Designing an antibody against barrier-to-autointegration factor-like protein

The target was barrier-to-autointegration factor-like protein from Percomorphaceae: MAGFLLFHRPSSQRGPSCSSRCFPGLSMSSTTQKHRDFVGEPMGDKSVTALSGIGATLGEKLRQQGFDKAYVVLGQFLLLKKDPEMFSEWLKDASGANGRQAAVCTQCLREWSDAFL

The starting antibody Fv, numbered sequentially along each chain, was: VH: QVQLQQSGPRLVRPSQTLSLTCAISGDSLSGGYKRWSWIRQSPSRGLEWLGRTVVYYFWRNDYAVSVKSRITVNPDTSRNQFTLQLNSVTPEDTALYYCAREGSFSPFYVSDAFAYWGQGTLVTVSS VL: QSALTQPASVSGSPGQSITISCTGTSSDVENLIDVNWYQQHPDKAPKVLLYEDDERPSGVSSRFSGSKSGNTASLTISGLQAEDQADYHCSSRGSGRTIVFGGGTKLTVL

Predicted structure:
């Protein structure tokens, strides 16, 4: 709660709601604390493993390819025009993520970008 | 609804090129991130994924190692279809050939599962 | 040799449950990731039963369920019915962005 109050809210942010049908097997009520921690503040210089859905194993595979910071992965997400299918496929190929891990990470980046970009 | 309609010759002589076409209706070859594949089936090898094409801004093809030196999958966005070319065929390439779309069963994430299949084309390679 | 190993055949009687295994057996499939299952009746294209290990497409009976432990995935068909007699295939992502299939399993309903 306190961290939520510390952020300047972007003046034009009106992101699409994805709470009802965006991710099968993932609902907003099941969103982890890791997810909420990430999307609630500027990402700064956070490690790739700060992204929801990216643990030590996937993070190491991403680091080996130069994706060592969350902002580098955000760059890839934006390069793919925030397309959830394209980003999810890239993440599966780059890290070995399964479909659920890729969906969680995609949701994390979408929410962050809607709030701060 | 999405439909895949296959066409092409059913008899091919050894050393020639096998060419098949998959025409798409109810979907667009280039409308979004979609992966379009060829798969074949024979009694001796079962189902065998051959390769795919993606028509998007970072388009690339992927091919199975077993056929990589002989295969090309080509999109034709103007006709909303894609083709298989398999060079230098032998009788071992005799199989039932399918085109298919890889992809999710929902808009939420990408799956490697093949949700839509063509009707199949039995191709015999013999003299 | 298939990168994914399935039993060649299984059989069961109506009302029983049966399980079909799919095991990664090569360096191309050292860890099963996102296993898919297909049902194929004679002279028809395969139809997806399960994707992402255990997700059912709309219209697929809850009698079909999936699980995965280690490098082995399993398809379970409960309440076996005559129309379940078919070939069953598994697939997984292989190395280099490839797709690999199992050898297939013929299910006979006795």
């Amino acid at each position: 709660m306190a961290g939520f109050l510390l952020f300047h809210r972007p003046s034009s942010q009106r992101g699409p709601s994805c709470s009802s049908r965006c991710f099968p097997g993932l609902s907003m009520s099941s969103t982890t604390q890791k997810h909420r921690d990430f999307v609630g503040e500027p990402m700064g210089d956070k490690s790739v493993t700060a992204l929801s859905g990216i643990g030590a194993t996937l993070g190491e595979k991403l680091r080996q390819q130069g994706f060592d910071k969350a902002y580098v992965v955000l760059g890839q997400f934006l390069l793919l025009k925030k397309d959830p299918e394209m980003f999810s496929e890239w993440l599966k190929d780059a890290s070995g993520a399964n479909g659920r891990q890729a969906a969680v990470c995609t949701q994390c980046l979408r929410e962050w970008s809607d709030a701060f970009l | 609804q999405v439909q895949l309609q296959q066409s092409g010759p059913r008899l091919v002589r050894p050393s020639q090129t096998l060419s098949l076409t998959c025409a798409i209706s109810g979907d667009s070859l280039s409308g979004g991130y979609k992966r379009w594949s060829w798969i074949r089936q024979s009694p001796s090898r079962g189902l065998e994924w051959l390769g795919r094409t993606v028509v998007y801004y970072f388009w690339r093809n992927d091919y199975a190692v077993s056929v990589k030196s002989r295969i090309t999958v080509n999109p034709d966005t103007s006709r909303n279809q894609f083709t298989l070319q398999l060079n230098s065929v032998t009788p071992e390439d005799t199989a039932l050939y399918y085109c298919a779309r890889e992809g999710s069963f929902s808009p939420f994430y990408v799956s490697d599962a093949f949700a839509y299949w063509g009707q199949g084309t039995l191709v015999t390679v013999s003299s | 040799q298939s990168a994914l190993t399935q039993p060649a055949s299984v059989s069961g009687s109506p009302g029983q449950s049966i399980t079909i295994s799919c095991t990664g057996t090569s360096s191309d499939v050292e860890n099963l990731i996102d296993v898919n299952w297909y049902q194929q009746h004679p002279d028809k294209a395969p139809k997806v039963l399960l994707y992402e290990d255990d997700e059912r497409p709309s219209g697929v009976s809850s009698r079909f369920s999936g699980s995965k432990s280690g490098n082995t995935a399993s398809l379970t068909i409960s309440g076996l019915q005559a129309e379940d007699q078919a070939d069953y295939h598994c697939s997984s992502r292989g190395s280099g962005r490839t797709i690999v299939f199992g050898g297939g399993t013929k299910l006979t309903v006795l």

All structures and binding outcomes here were computational predictions, and none was measured.

1. Changing heavy serine 106 to arginine, in CDR-H3, ranked higher than the start and became the running best. The serine had grazed target Pro24, while the arginine held no steady contact. The benefit may have come from a shifted pose, in which heavy Ser104 hydrogen-bonded to target Glu85 and heavy Phe108 reached target Pro84 and Ser88.

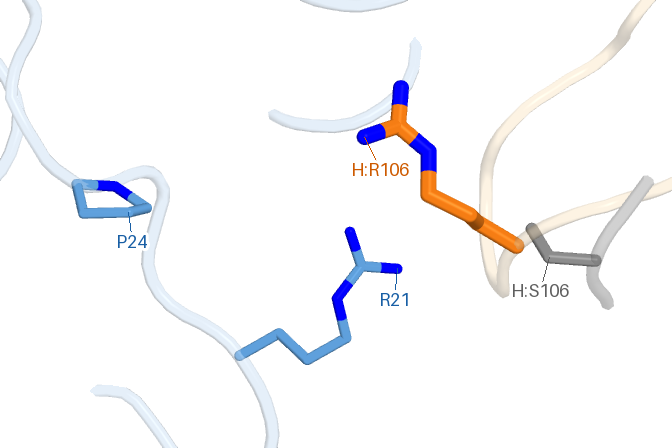
Heavy serine 106 (gray) to arginine (orange), with target Arg21 and Pro24 in blue. The close-ups each come from a single predicted structure, whose polar contacts are dashed; the text follows the consensus of the predictions, so the two can differ.

2. The next candidate paired heavy phenylalanine 108 to histidine (CDR-H3) with light aspartate 34 to histidine (CDR-L1), and ranked far lower. Phe108 had nestled against target Pro84, Ala103, Thr106, Gln107 and Arg110, while Asp34 had formed a salt bridge with target Lys92. No reliable pose emerged, and neither substitution could be blamed alone.

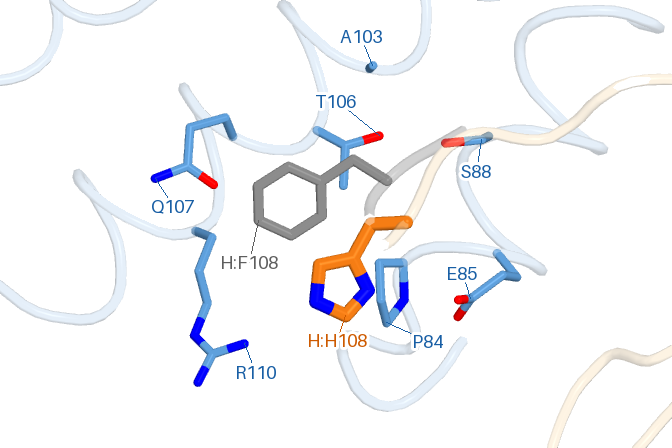
Heavy phenylalanine 108 to histidine, with target Pro84, Ala103, Thr106, Gln107 and Arg110.

3. Heavy arginine 35 to leucine (CDR-H1) plus heavy tyrosine 109 to serine (CDR-H3) ranked about level, so neither was kept. Arginine and leucine alike only brushed target Glu89. The serine retained target Ala103 but gave up the ring's packing against Gly99 and Arg100, suggesting that the ring was dispensable.

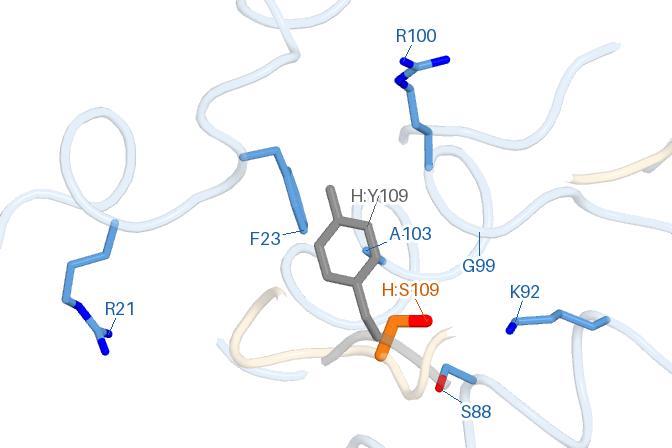
Heavy tyrosine 109 to serine, with target Gly99, Arg100 and Ala103.

4. With heavy serine 104 to histidine, in CDR-H3, the candidate ranked lower. Both side chains hydrogen-bonded to target Glu85, but the pose moved and heavy Phe108 lost contacts with target Ser88, Ala103 and Gln107. The bulkier histidine may have displaced the loop.

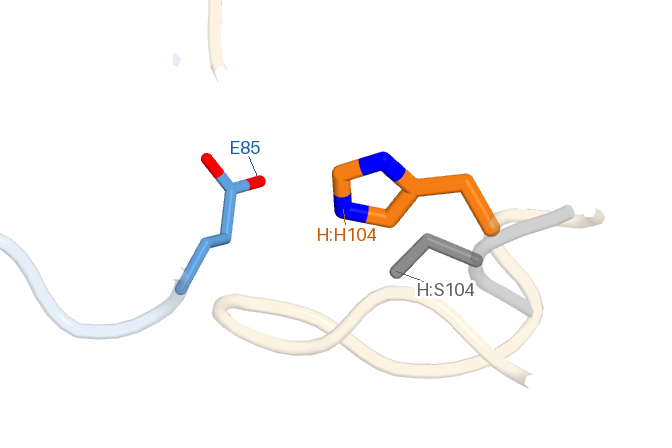
Heavy serine 104 to histidine beside target Glu85, with the old binder overlaid on the new pose.

5. Heavy phenylalanine 108 to glycine and heavy tyrosine 109 to aspartate together ranked far lower. In a shifted pose, the glycine only skimmed target Pro84, Glu85 and Ser88, and the aspartate found no lasting partner. Removing both rings probably left too little packing against the target helix around Ala103.

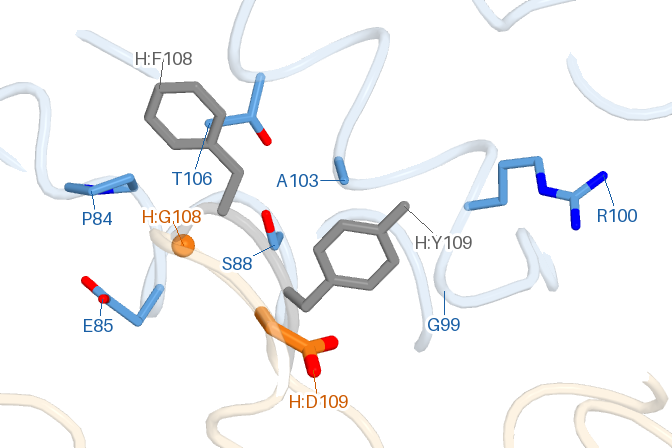
Heavy phenylalanine 108 to glycine and tyrosine 109 to aspartate, with target Pro84, Arg100 and Ala103.

6. Combining heavy valine 54 to threonine (CDR-H2) with heavy tyrosine 109 to serine ranked higher, and both were carried forward. Neither valine nor threonine steadily touched the target, and the serine again kept only target Ala103. Elsewhere, target Glu89 gained a hydrogen bond from heavy Tyr33, packing from heavy Arg35 and a salt bridge from heavy Arg52. Better partners for that carboxylate may explain the gain, though neither substitution was isolated.

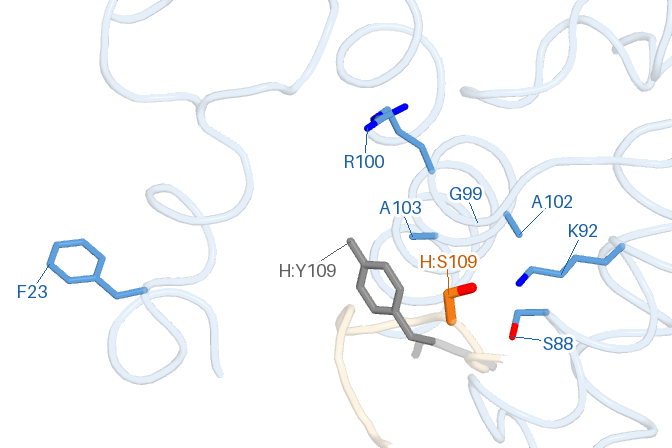
Heavy tyrosine 109 to serine, with target Gly99, Arg100, Ala102 and Ala103.

7. On its own, heavy glutamate 102 to arginine, in CDR-H3, ranked lower. The glutamate had made no stable contact, whereas the arginine formed a salt bridge with target Glu89. However, Glu89 lost its hydrogen bond to heavy Tyr33 and its packing with heavy Arg35, so the newcomer may have competed with existing partners.

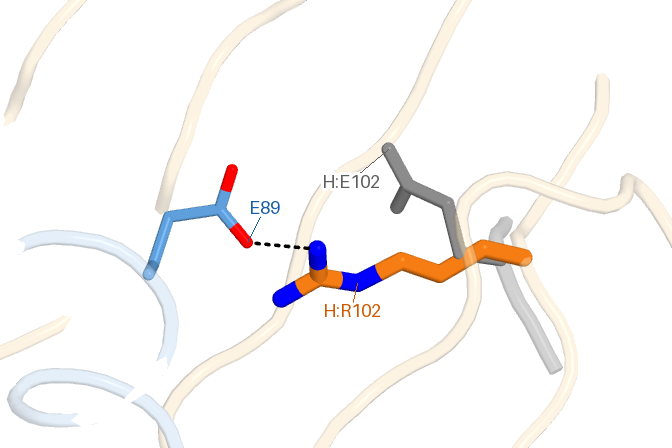
Heavy glutamate 102 to arginine, with target Glu89.

8. A candidate carrying heavy tyrosine 57 to leucine (CDR-H2) and heavy phenylalanine 108 to glycine ranked far lower. The leucine kept target Met86 but lost Lys81. Glycine, lacking a side chain, surrendered the ring's contacts with target Ala103, Thr106, Gln107 and Arg110. Either loss could have contributed.

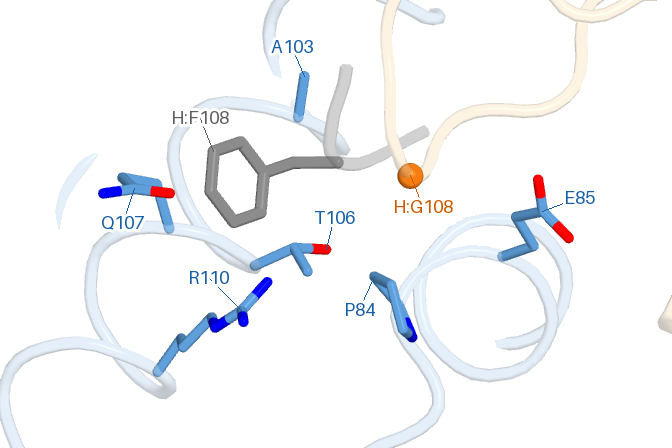
Heavy phenylalanine 108 to glycine, with target Ala103, Thr106, Gln107 and Arg110.

9. Two CDR-H3 substitutions, heavy phenylalanine 108 to valine and heavy valine 110 to lysine, ranked far lower. Of the ring's partners, Val108 reached only target Thr106, hinting that a small hydrophobic group could not span this surface. Lys110 lost the old packing against target Glu89 and Lys92, and formed no salt bridge despite the nearby acids.

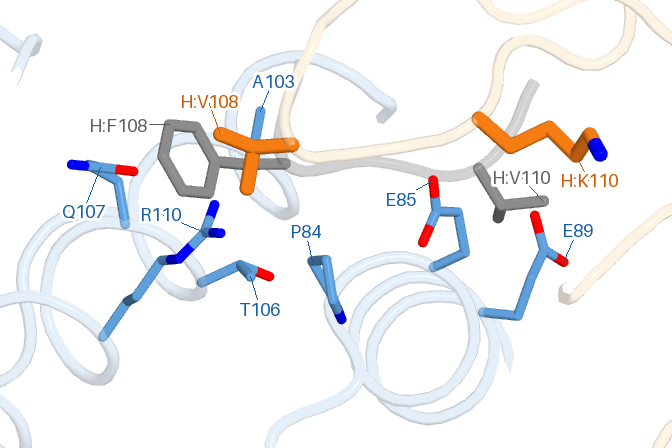
Heavy phenylalanine 108 to valine and valine 110 to lysine, with target Glu85, Glu89 and Thr106.

10. Reverting heavy threonine 54 to valine and heavy arginine 106 to serine ranked lower. In the running best, Arg106 lay against target Ala103 and, despite their shared charge, Arg100; the serine held neither. Position 54 still had no steady contact, yet several contacts to target Glu89 disappeared, so the cost may have been partly indirect.

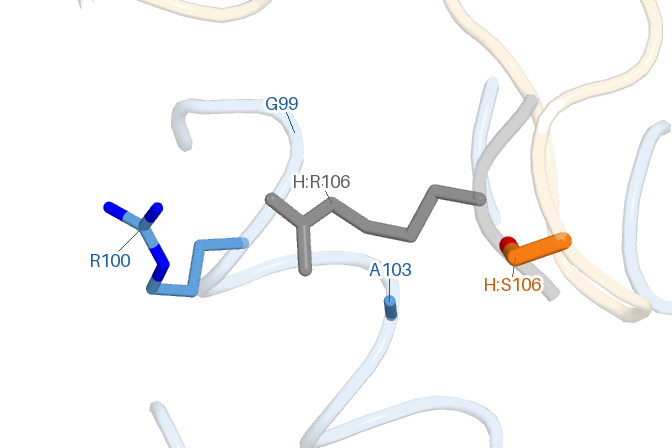
Heavy arginine 106 to serine, with target Gly99, Arg100 and Ala103.

11. When heavy phenylalanine 108 to alanine accompanied light glutamate 52 to serine (CDR-L2), the candidate ranked far lower. Phe108 had covered the target helix from Ala103 to Arg110, and Glu52 had rested against target Gly99. The new pose was too uncertain to interpret, although the drop matched other candidates lacking that ring.

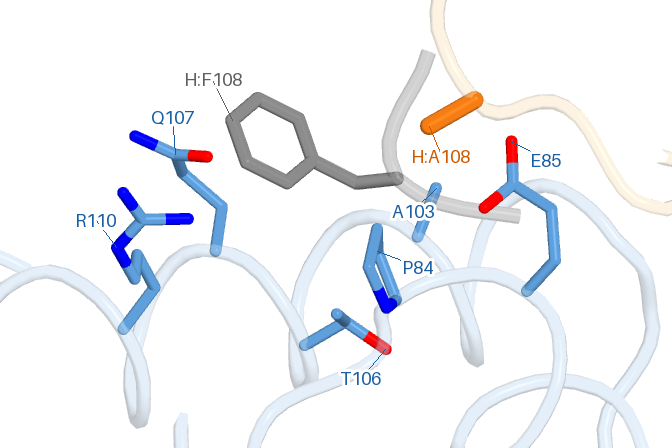
Heavy phenylalanine 108 to alanine, with target Ala103, Thr106, Gln107 and Arg110.

12. Heavy serine 104 to histidine with light arginine 93 to tryptophan (CDR-L3) ranked lower. The histidine hydrogen-bonded to target Glu85, which the serine by now only grazed. The tryptophan preserved packing against target Lys92 but, being uncharged, lost the salt bridge to target Asp93. That loss, or weakened contacts around target Glu89, may have outweighed the new bond.

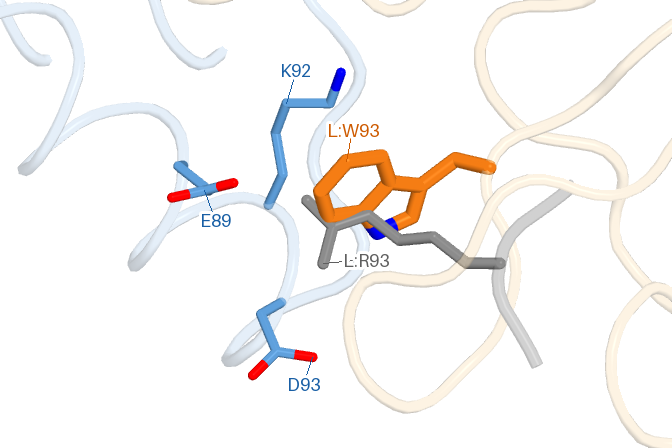
Light arginine 93 to tryptophan, with target Glu89, Lys92 and Asp93.

13. Pairing heavy arginine 35 to leucine with heavy glutamate 102 to arginine ranked higher and became the running best. Leu35 gave up the salt bridge to target Glu89, while Arg102 and light Arg93 each formed one, and heavy Tyr33 kept its hydrogen bond. Only the leucine distinguished this from candidate 7, suggesting that arginines at both 35 and 102 crowded or repelled each other.

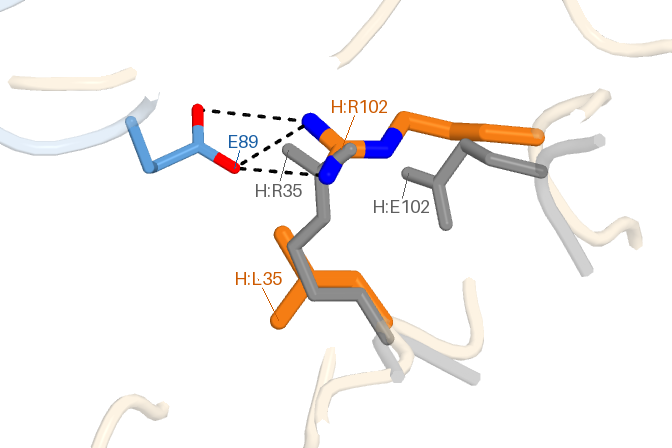
Heavy arginine 35 to leucine and glutamate 102 to arginine, with target Glu89.

14. Heavy tyrosine 33 to phenylalanine (CDR-H1) plus heavy arginine 102 to methionine ranked lower. Phe33 still touched target Glu85 and Met86 but lacked the hydroxyl that had bonded to Glu89, and neutral methionine could not replace the salt bridge. Heavy Arg52 regained a bridge to that target glutamate, apparently without making up the difference.

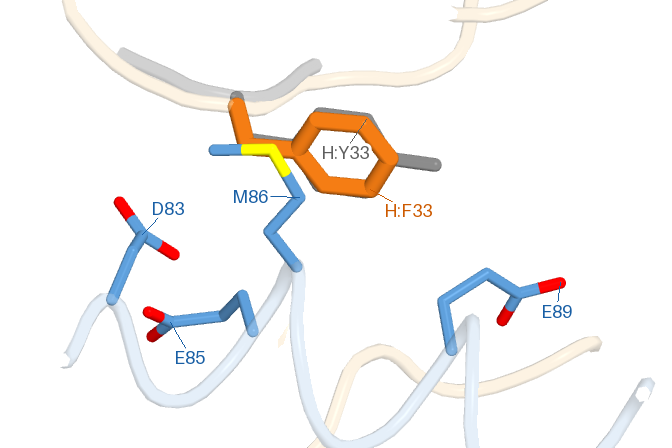
Heavy tyrosine 33 to phenylalanine, with target Asp83, Glu85, Met86 and Glu89.

Candidate 13 was the best overall, ranking far higher than the start with a confidently predicted interface. It carried heavy Leu35, Thr54, Arg102, Arg106 and Ser109, with the light chain unchanged: VH: QVQLQQSGPRLVRPSQTLSLTCAISGDSLSGGYKLWSWIRQSPSRGLEWLGRTTVYYFWRNDYAVSVKSRITVNPDTSRNQFTLQLNSVTPEDTALYYCARRGSFRPFSVSDAFAYWGQGTLVTVSS VL: QSALTQPASVSGSPGQSITISCTGTSSDVENLIDVNWYQQHPDKAPKVLLYEDDERPSGVSSRFSGSKSGNTASLTISGLQAEDQADYHCSSRGSGRTIVFGGGTKLTVL

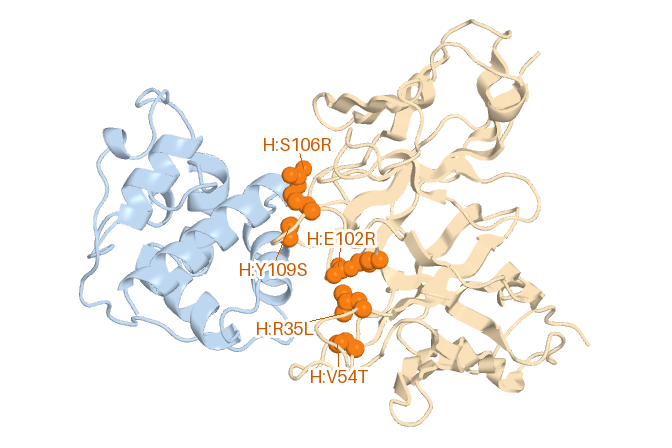
The final complex, with the target pale blue, the binder pale orange and the substituted side chains as orange spheres.

Against this target, the predictions favored a large hydrophobic ring at heavy 108, lying across target Ala103, Thr106, Gln107 and Arg110. Every candidate lacking that phenylalanine ranked far lower, although each carried a second substitution. Nearby, they favored heavy Arg106, Val110 and a small Ser104, while serine sufficed at heavy 109. Contacts did not explain any role for heavy Thr54.

At target Glu89, the predictions favored a hydrogen-bond donor at heavy 33 and arginine at heavy 102, provided heavy 35 was leucine rather than arginine. The light chain supplied complementary charges: Asp34 for target Lys92, Arg93 and Arg97 for target Asp93, and the untested Asp54 and Glu55 for target Arg100. The rankings argued against shrinking heavy 108, placing histidine at heavy 104, combining arginines at heavy 35 and 102, or stripping polar partners from the target's charged residues.